The target is a SET domain protein from the fungus Rosistilla.

Target sequence: MLKSETSPTTDDEPGPAVNVQSTPIGNGVFADQDFRAHDVVGWITGKIHDDPNYGSEYCIDIGEKATLEPDAPFRFLNHCCEPNCQFTWDEYEDQPDAIPEVYLLALRDIEAGEQLTIDYNWAAECAIPCRCGAETCRGWIVTLDEIDQLPANNK

Starting design of the binder: QLRASADRVSDPDRELLRISARLGKDRDGRDYYDLILELRYRGQIQFAPARVRVSADSRAVRIRARIPQRGSGSRSKNLELENLRIQ

This is the structural model for those sequences.
Amino acid sequence: MLKSETSPTTDDEPGPAVNVQSTPIGNGVFADQDFRAHDVVGWITGKIHDDPNYGSEYCIDIGEKATLEPDAPFRFLNHCCEPNCQFTWDEYEDQPDAIPEVYLLALRDIEAGEQLTIDYNWAAECAIPCRCGAETCRGWIVTLDEIDQLPANNK
Amino acid sequence: QLRASADRVSDPDRELLRISARLGKDRDGRDYYDLILELRYRGQIQFAPARVRVSADSRAVRIRARIPQRGSGSRSKNLELENLRIQ
Repeated sequence: MLKSETSPTTDDEPGPAVNVQSTPIGNGVFADQDFRAHDVVGWITGKIHDDPNYGSEYCIDIGEKATLEPDAPFRFLNHCCEPNCQFTWDEYEDQPDAIPEVYLLALRDIEAGEQLTIDYNWAAECAIPCRCGAETCRGWIVTLDEIDQLPANNK
Repeated sequence: QLRASADRVSDPDRELLRISARLGKDRDGRDYYDLILELRYRGQIQFAPARVRVSADSRAVRIRARIPQRGSGSRSKNLELENLRIQ
């Protein structure tokens, strides 16, 4: 295996390795390079709100005490019931209350040109029909914790 | 990327299907294994990132898994992996 460490010649701000394109359901975010599972696809910037119970279609809940309203490009990530990415963050024992830096994690290998998707995990009261096309599509954009609150939509 | 396996996870509602692992380092330079758990939950596949310290070949390993939750986020859930092996 060749050397795996990153090159030190590029330490400006990291450019996004993704681009936004139109799709039949609106904008979507697409990979501009290959990613391996566990790769950080990109870091999520945006506005922090201190009301985790209120948000938009794009908000990311961080630790139940803060909500991140993401900037482009990642605010345009579409939902899939079988997503290839997930928003997450690292936690540190000595700073349990700090608002962490959110990033997009590749859940599996992703080829350049693929659309990047996440699971929106909406509450049942906010659910809408899902047309993501996944084999195991839930029929709704909704968290698995609450899918029992919705009628079957699996035709 | 490493091969990883465990017999089960301590969550009664979730079945462990597969583990993906990669060796990583924290801010202090200590080795960790970054894990992605592939779980079956309510008839669906759910992925949960987690991290575990280097001493991963053990009968019971406590991890903090990032379970997807409302608002495109995640919550930490303390889980136990039984007989975790990483090679």

Every structure below is computed, and each change in binding reflects how a structure prediction model rates that variant's interface; nothing here is a measurement.

## Trial 1: R14->Y and S72->Y

Two loop positions of the binder change together. R14 only grazes the target's D145. S72 rests against the target's F87 and pairs backbone to backbone with its Y120.

Binding call for this variant: predicted unchanged relative to the working design, which stays as it was. Y14 has no steady contact. Y72 is busier, packing on several target residues, among them Y58, I60, F87, Y120 and W122, and hydrogen-bonding to W122 and to the backbone of E57. An aromatic ring suits such a surface, yet the prediction shows no net gain, and the contacts do not say why.

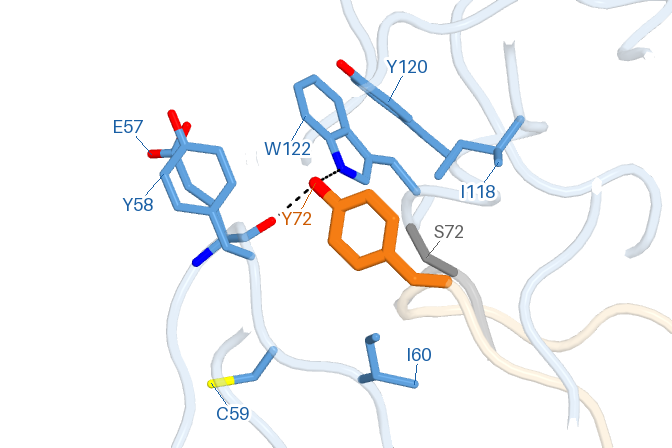
Close-up of S72->Y, with the old side chain gray, the new one orange and target residues in blue, including E57, Y58, I60, Y120 and W122. Each close-up shows one of several predicted models, with close polar atoms joined by dashes; only those that persist from model to model count as bonds in the text.

## Trial 2: Q69->R

Q69 sits in a binder loop, where it lightly touches the target's D61 and N121. The replacement is longer and positively charged.

The predicted binding change for Q69->R is none, and the working design is kept. R69 pairs through its backbone with D61, and its side chain hydrogen-bonds to the backbone of N121 and packs on N121, W122 and A123. The whole pose also shifts, so these local gains cannot be weighed alone. More contacts at one residue need not mean a better interface.

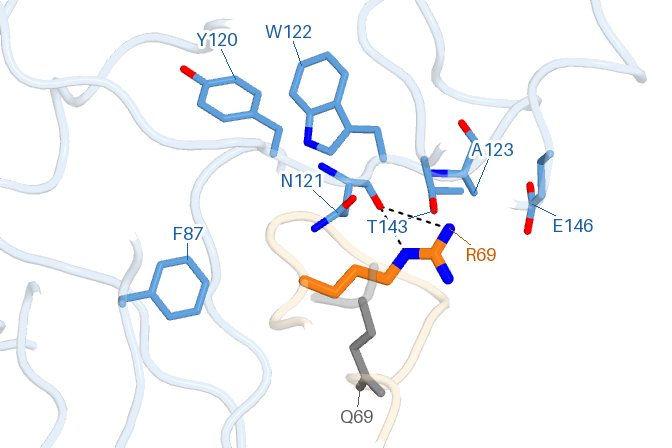
Close-up of Q69->R, with target residues including N121, W122 and A123.

## Trial 3: R42->K and S74->K

Both replacements put lysine in a loop. R42 hydrogen-bonds to the backbone of the target's L144 and D145, packs on D145 and forms a salt bridge with D148. S74 merely brushes D61, Q86, T88 and W89.

According to the prediction, this variant binds the target better than the working design, so both lysines are carried forward. K42 keeps the backbone hydrogen bonds and the salt bridge, and now packs on L144. K74 gains far more: a salt bridge with D61, a hydrogen bond to T67 and others to the backbone of G63 and A66. A likely reason is the new positive charge beside D61, though the two edits are not tested separately.

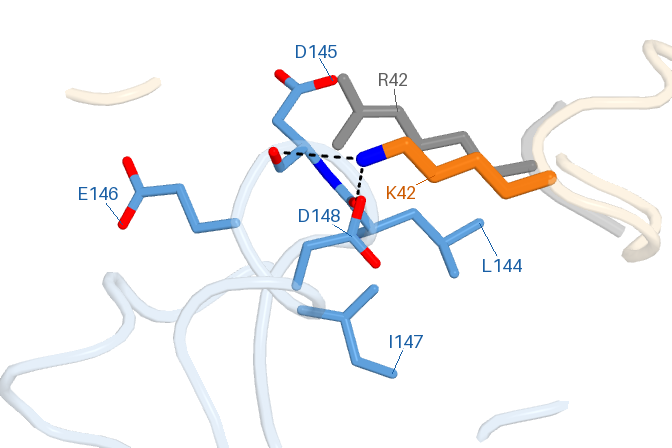
Close-up of R42->K, with target residues L144, D145 and D148 among those drawn.

## Trial 4: R14->E and K74->R

In the working design R14 now forms a salt bridge with the target's D145, and K74 holds the D61 network just described. One replacement reverses a charge; the other keeps it but changes the side chain's shape.

The pair appears to impair binding to the target severely, by prediction, and neither edit is kept. E14 has no steady contact. R74 still packs on D61, and on E64, but its salt bridge and hydrogen bonds are gone. At position 14, a negative side chain near D145 would be expected to repel rather than attract. How the loss divides between the two edits is unknown.

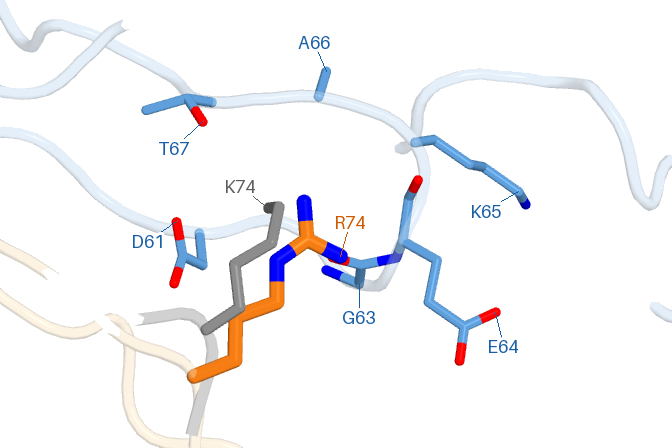
Close-up of K74->R, with target residues including D61, G63, E64, A66 and T67.

## Trial 5: K42->H and Q44->D

K42 lies in the loop that meets L144, D145 and D148 of the target. Q44, on the neighboring strand, packs on L144. Histidine is mostly uncharged at neutral pH, and aspartate is negative.

Binding of the binder after K42->H and Q44->D is predicted to be far worse than that of the working design, which remains in place. Neither new residue keeps a steady contact, the pose shifts, and the contacts of R14 with D145 and of S20 with H38 disappear. The inferred problem is electrostatic: this acidic patch loses a positive partner and faces a new negative one. The two edits cannot be separated.

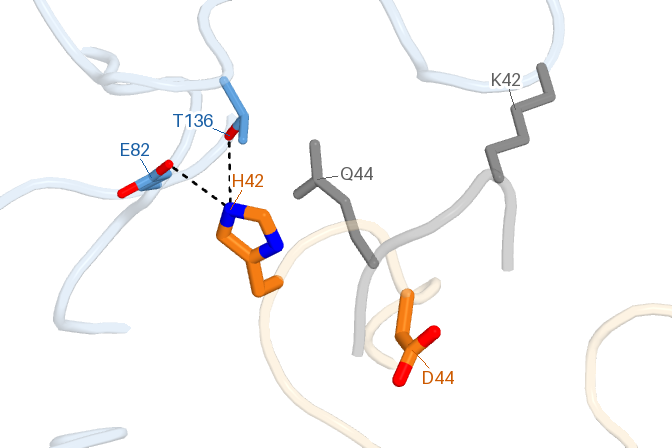
Close-up of K42->H and Q44->D, with the old binder laid onto the new pose and target residues E82 and T136 drawn.

## Trial 6: V61->R and S76->Q

V61, in a loop, barely reaches the target's E93. S76, in another loop, hydrogen-bonds to D61 through both its backbone and its side chain.

This variant is predicted to engage the target as strongly as the working design does, and the working design stands. R61 finds no steady contact, despite the acidic E93 nearby. Q76 packs on D61 and W89 but loses the serine's hydrogen bonds, and K74 lets go of the backbone of G63 and A66. Those losses might suggest weaker binding; the contacts do not explain why none is predicted.

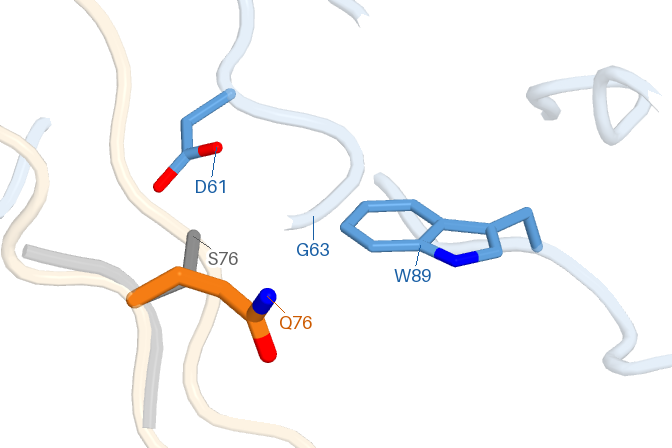
Close-up of S76->Q, with target residues D61, G63 and W89.

## Trial 7: D34->S

D34 is on a binder strand, and its backbone hydrogen-bonds to the target's H38. Serine is smaller and uncharged, with a hydroxyl group.

Binding call for D34->S: improved relative to the working design, as predicted, so serine is carried forward. The backbone hydrogen bond survives, while the S34 side chain adds its own hydrogen bond to H38 and packs against it. Elsewhere, Q44 gains a hydrogen bond to the backbone of T136. The likely benefit is a small polar group that fits beside H38, and because this edit stands alone, the predicted gain belongs to it.

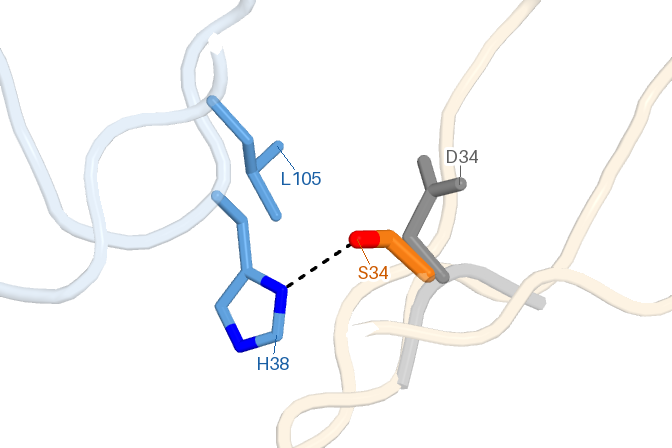
Close-up of D34->S, with target residues H38 and L105.

## Trial 8: R14->P and R66->Q

Each replacement removes a positive charge. R14 forms a salt bridge with the target's D145. R66, on a strand, packs on W89, hydrogen-bonds to T88 and to the backbone of W89, and forms a salt bridge with E91.

The predicted binding change for the pair is a decrease, and both edits are dropped. P14 makes no steady contact. Q66 still packs on W89 and hydrogen-bonds to E91, but without a charge it cannot form the salt bridge. Losing two charge pairs is a reasonable explanation, though the share owed to each position is unresolved.

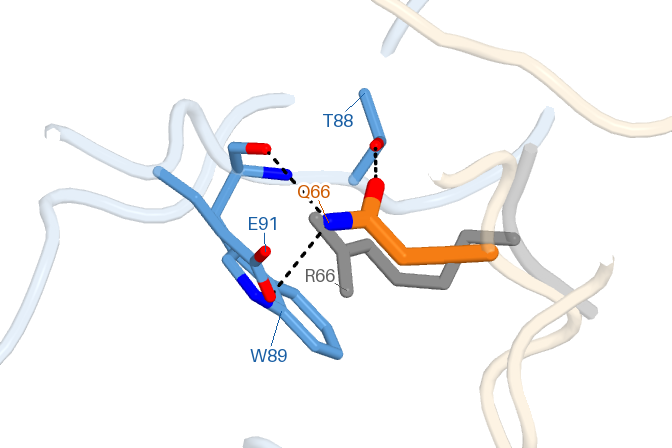
Close-up of R66->Q, with target residues T88, W89 and E91.

## Trial 9: R70->S and G71->V

These neighbors sit in a loop pressed into the target. R70 packs on Y58, F87 and Y120, and its side chain hydrogen-bonds to the backbone of Y58, R75 and L77. G71 pairs backbone to backbone with C59.

According to the prediction, this variant binds the target worse than the working design, which is retained. S70 only skims the target, V71 packs on G55 without the pairing to C59, and nearby P68 loses its packing on F87 and W89. Serine is probably too short to replace arginine's reach, but the valine may matter as well.

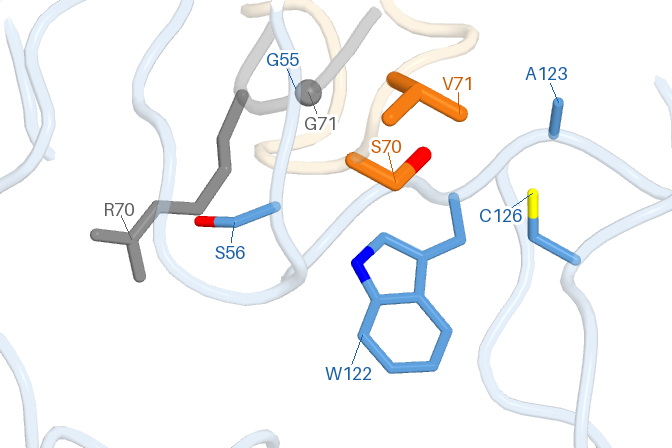
Close-up of R70->S and G71->V, with the old binder laid onto the new pose and target residues including G55, S56 and C126.

## Trial 10: S20->T

S20 lies on a binder strand and hydrogen-bonds to the target's H38. Threonine keeps the hydroxyl and adds a methyl group.

S20->T appears to have no effect on binding to the target, as far as the prediction can tell, and the working design keeps its serine. T20 makes the same hydrogen bond to H38. The shared hydroxyl probably explains the match.

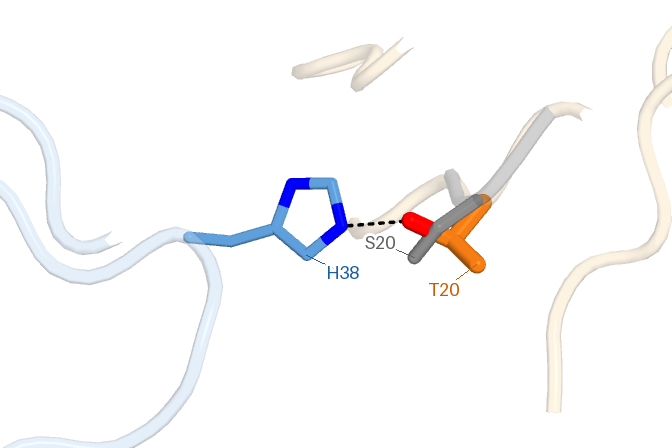
Close-up of S20->T, with target residue H38.

## Trial 11: G71->R

Position 71 returns, this time alone. Glycine has no side chain, and its contact is the backbone pairing with the target's C59. Arginine brings a long, charged side chain to the same spot.

Binding of the binder after G71->R is predicted to be worse than that of the working design, so glycine stays. R71 keeps the pairing with C59 and packs on E57, W122 and C126. Nevertheless, S72 loses its hydrogen bonds with S56, and K74 no longer packs on D61. The inference is that a bulky side chain disturbs the neighboring loop contacts.

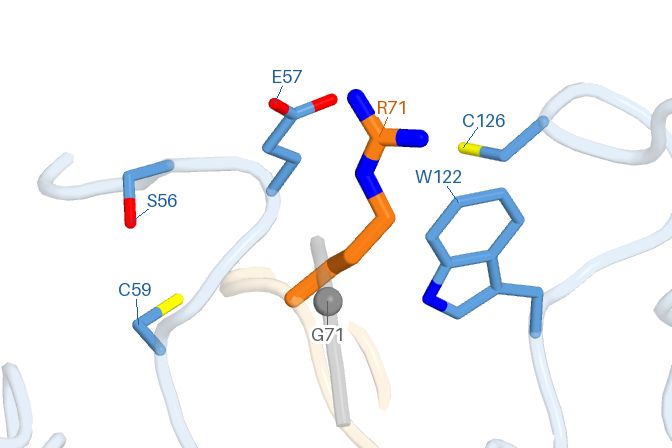
Close-up of G71->R, with target residues including E57, C59, W122 and C126.

## Trial 12: Q44->Y and I45->T

Q44 and I45 are adjacent on a strand. Q44 packs on the target's L144 and hydrogen-bonds to the backbone of T136; I45 has no steady target contact.

The variant is predicted to engage the target as strongly as the working design does, and neither edit is adopted. Y44 gives up the hydrogen bond but packs on R138, L144 and I147. T45, like the isoleucine, touches nothing steadily. Aromatic packing plausibly makes up for the lost polar contact.

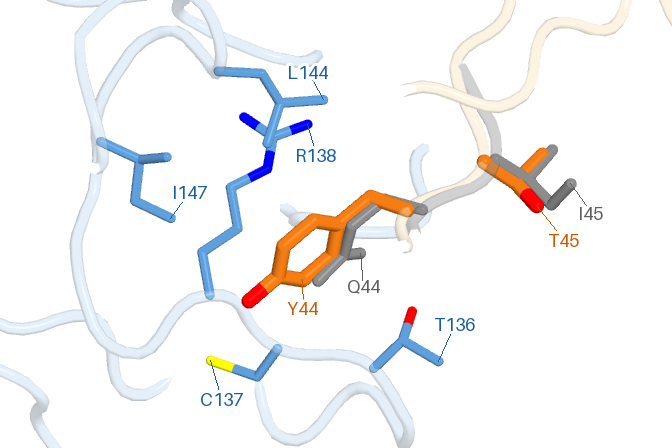
Close-up of Q44->Y and I45->T, with target residues including T136, R138, L144 and I147.

## Trial 13: S72->I

S72 pairs with the backbone of the target's S56, and its side chain adds a hydrogen bond to that backbone. Isoleucine is larger and nonpolar.

Binding call for S72->I: unchanged relative to the working design, by prediction, and serine remains. I72 keeps the backbone pairing and exchanges the side chain's hydrogen bond for packing on G55 and S56. That exchange may be roughly even.

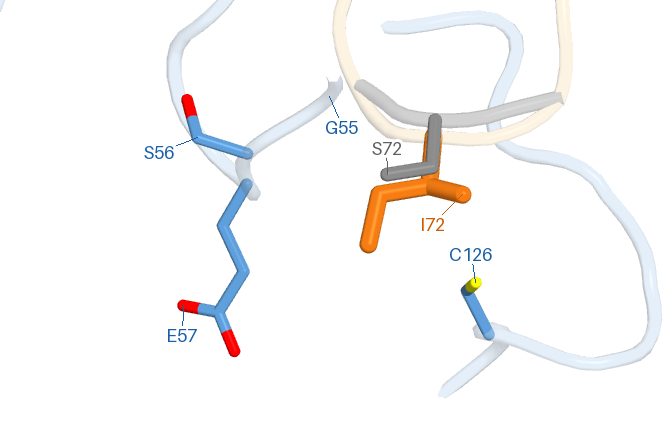
Close-up of S72->I, with target residues including G55 and S56.

## Trial 14: F47->Y and P49->S

Both residues are on one strand. F47 packs on the target's L107, and P49 on T88 and L105. Both replacements introduce a hydroxyl.

The predicted binding change is none, and the working design is unaltered. Y47 still packs on L107. S49 keeps T88, loses L105, and hydrogen-bonds to Q86 and T88, while R66 loses its hydrogen bond to T88. New polar contacts seem to offset lost ones, at least for the pair together.

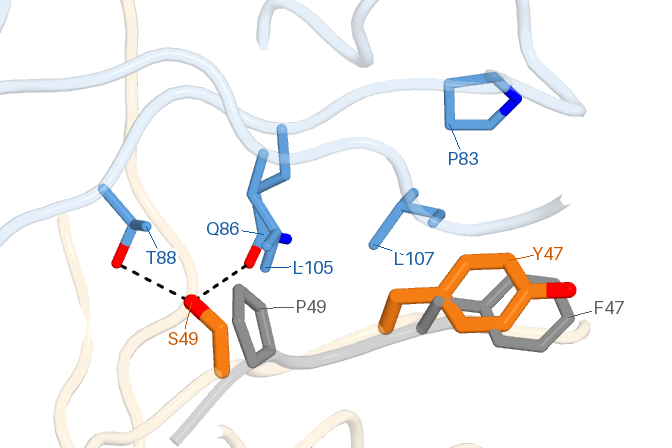
Close-up of P49->S and F47->Y, with target residues including Q86, T88, L105 and L107.

## Trial 15: Q44->Y

This is the tyrosine of trial 12 without its partner. Q44 again starts with its packing on the target's L144 and its hydrogen bond to the backbone of T136.

According to the prediction, the Q44->Y variant binds the target no differently from the working design, and glutamine is kept. Y44 packs on C137, R138, L144 and I147. The result supports the earlier reading: aromatic packing can stand in for glutamine's hydrogen bond here.

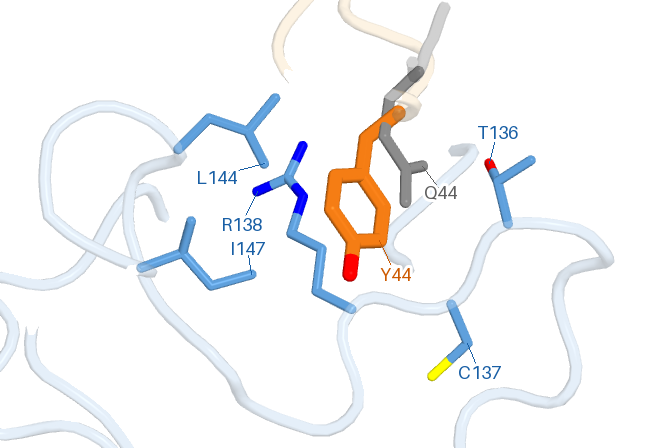
Close-up of Q44->Y, with target residues including C137, R138, L144 and I147.

## Trial 16: G24->V

G24 is on a binder strand and makes no steady contact with the target. Valine adds a small nonpolar side chain.

G24->V appears to have no effect on predicted binding, and glycine is retained. V24 just grazes the target's H38, and R22 loses its hydrogen bond to the backbone of H38. An edge position with so little contact probably has little influence.

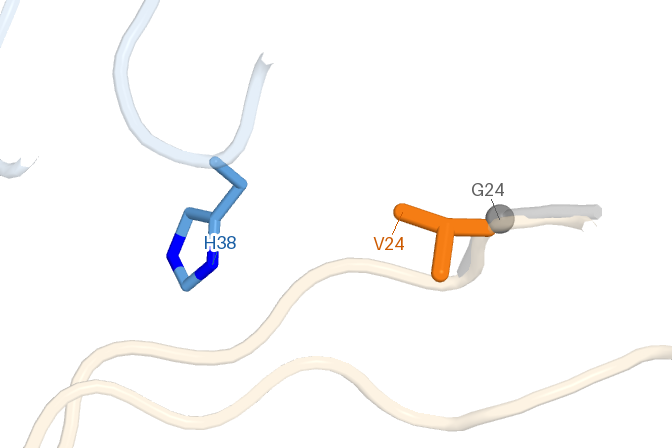
Close-up of G24->V, with target residue H38.

## Trial 17: I36->R

I36 sits mid-strand, packed against the target's H38, L105 and L107. The replacement is long and positively charged.

Binding of the binder after I36->R is predicted to be far worse than that of the working design, and the edit is rejected. R36 hydrogen-bonds to the backbone of L107 and still packs on that residue, but its contacts with H38 and L105 are gone. The probable cause is a charged side chain in a largely nonpolar spot, where one hydrogen bond is poor compensation.

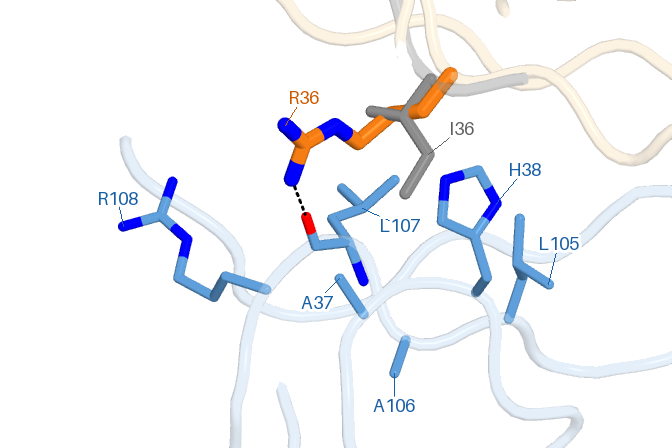
Close-up of I36->R, with target residues including H38, L105 and L107.

## The final design

The best design overall is the one reached in trial 7, which carries R42->K, S74->K and D34->S. Its binding is predicted to be far better than that of the starting design.

Final design: QLRASADRVSDPDRELLRISARLGKDRDGRDYYSLILELRYKGQIQFAPARVRVSADSRAVRIRARIPQRGSGKRSKNLELENLRIQ

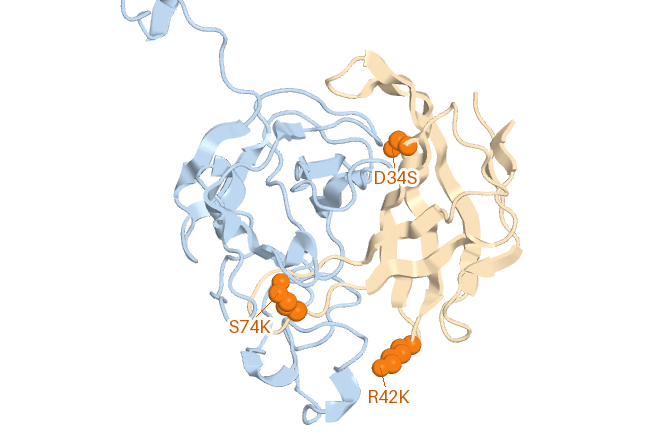
The whole final complex, with the target pale blue, the binder pale orange and the side chains that differ from the start shown as orange spheres.

## What this target wants from a binder

The predictions favor positive side chains facing the target's acidic residues. Lysine at 42 meets D148, and lysine at 74 meets D61; they arrive together, so their separate worth is unknown. Histidine at 42 and arginine at 74 each appear in a much weaker pair, which argues for caution there. Arginine at 14 and 66 can pair with D145 and E91, but the evidence for keeping them also comes from paired edits, and tyrosine at 14 costs nothing in the starting design, before that salt bridge forms.

Position 36 needs a nonpolar side chain against L105 and L107, and a charge there is predicted to be very costly. Position 34 favors a small hydroxyl-bearing residue beside H38. Both lessons rest on single edits.

In the loop, position 71 is best left as glycine: arginine alone weakens predicted binding, and valine does so alongside the loss of R70. Long R70, with its many contacts, is probably worth keeping too.

Other positions look forgiving. Position 20 accepts threonine, 44 accepts tyrosine, and 72 accepts isoleucine, all with no predicted change. Avoid negative charge near D145, bulk at position 71 and charge in the nonpolar strand contact, and do not judge an edit by the number of contacts it adds.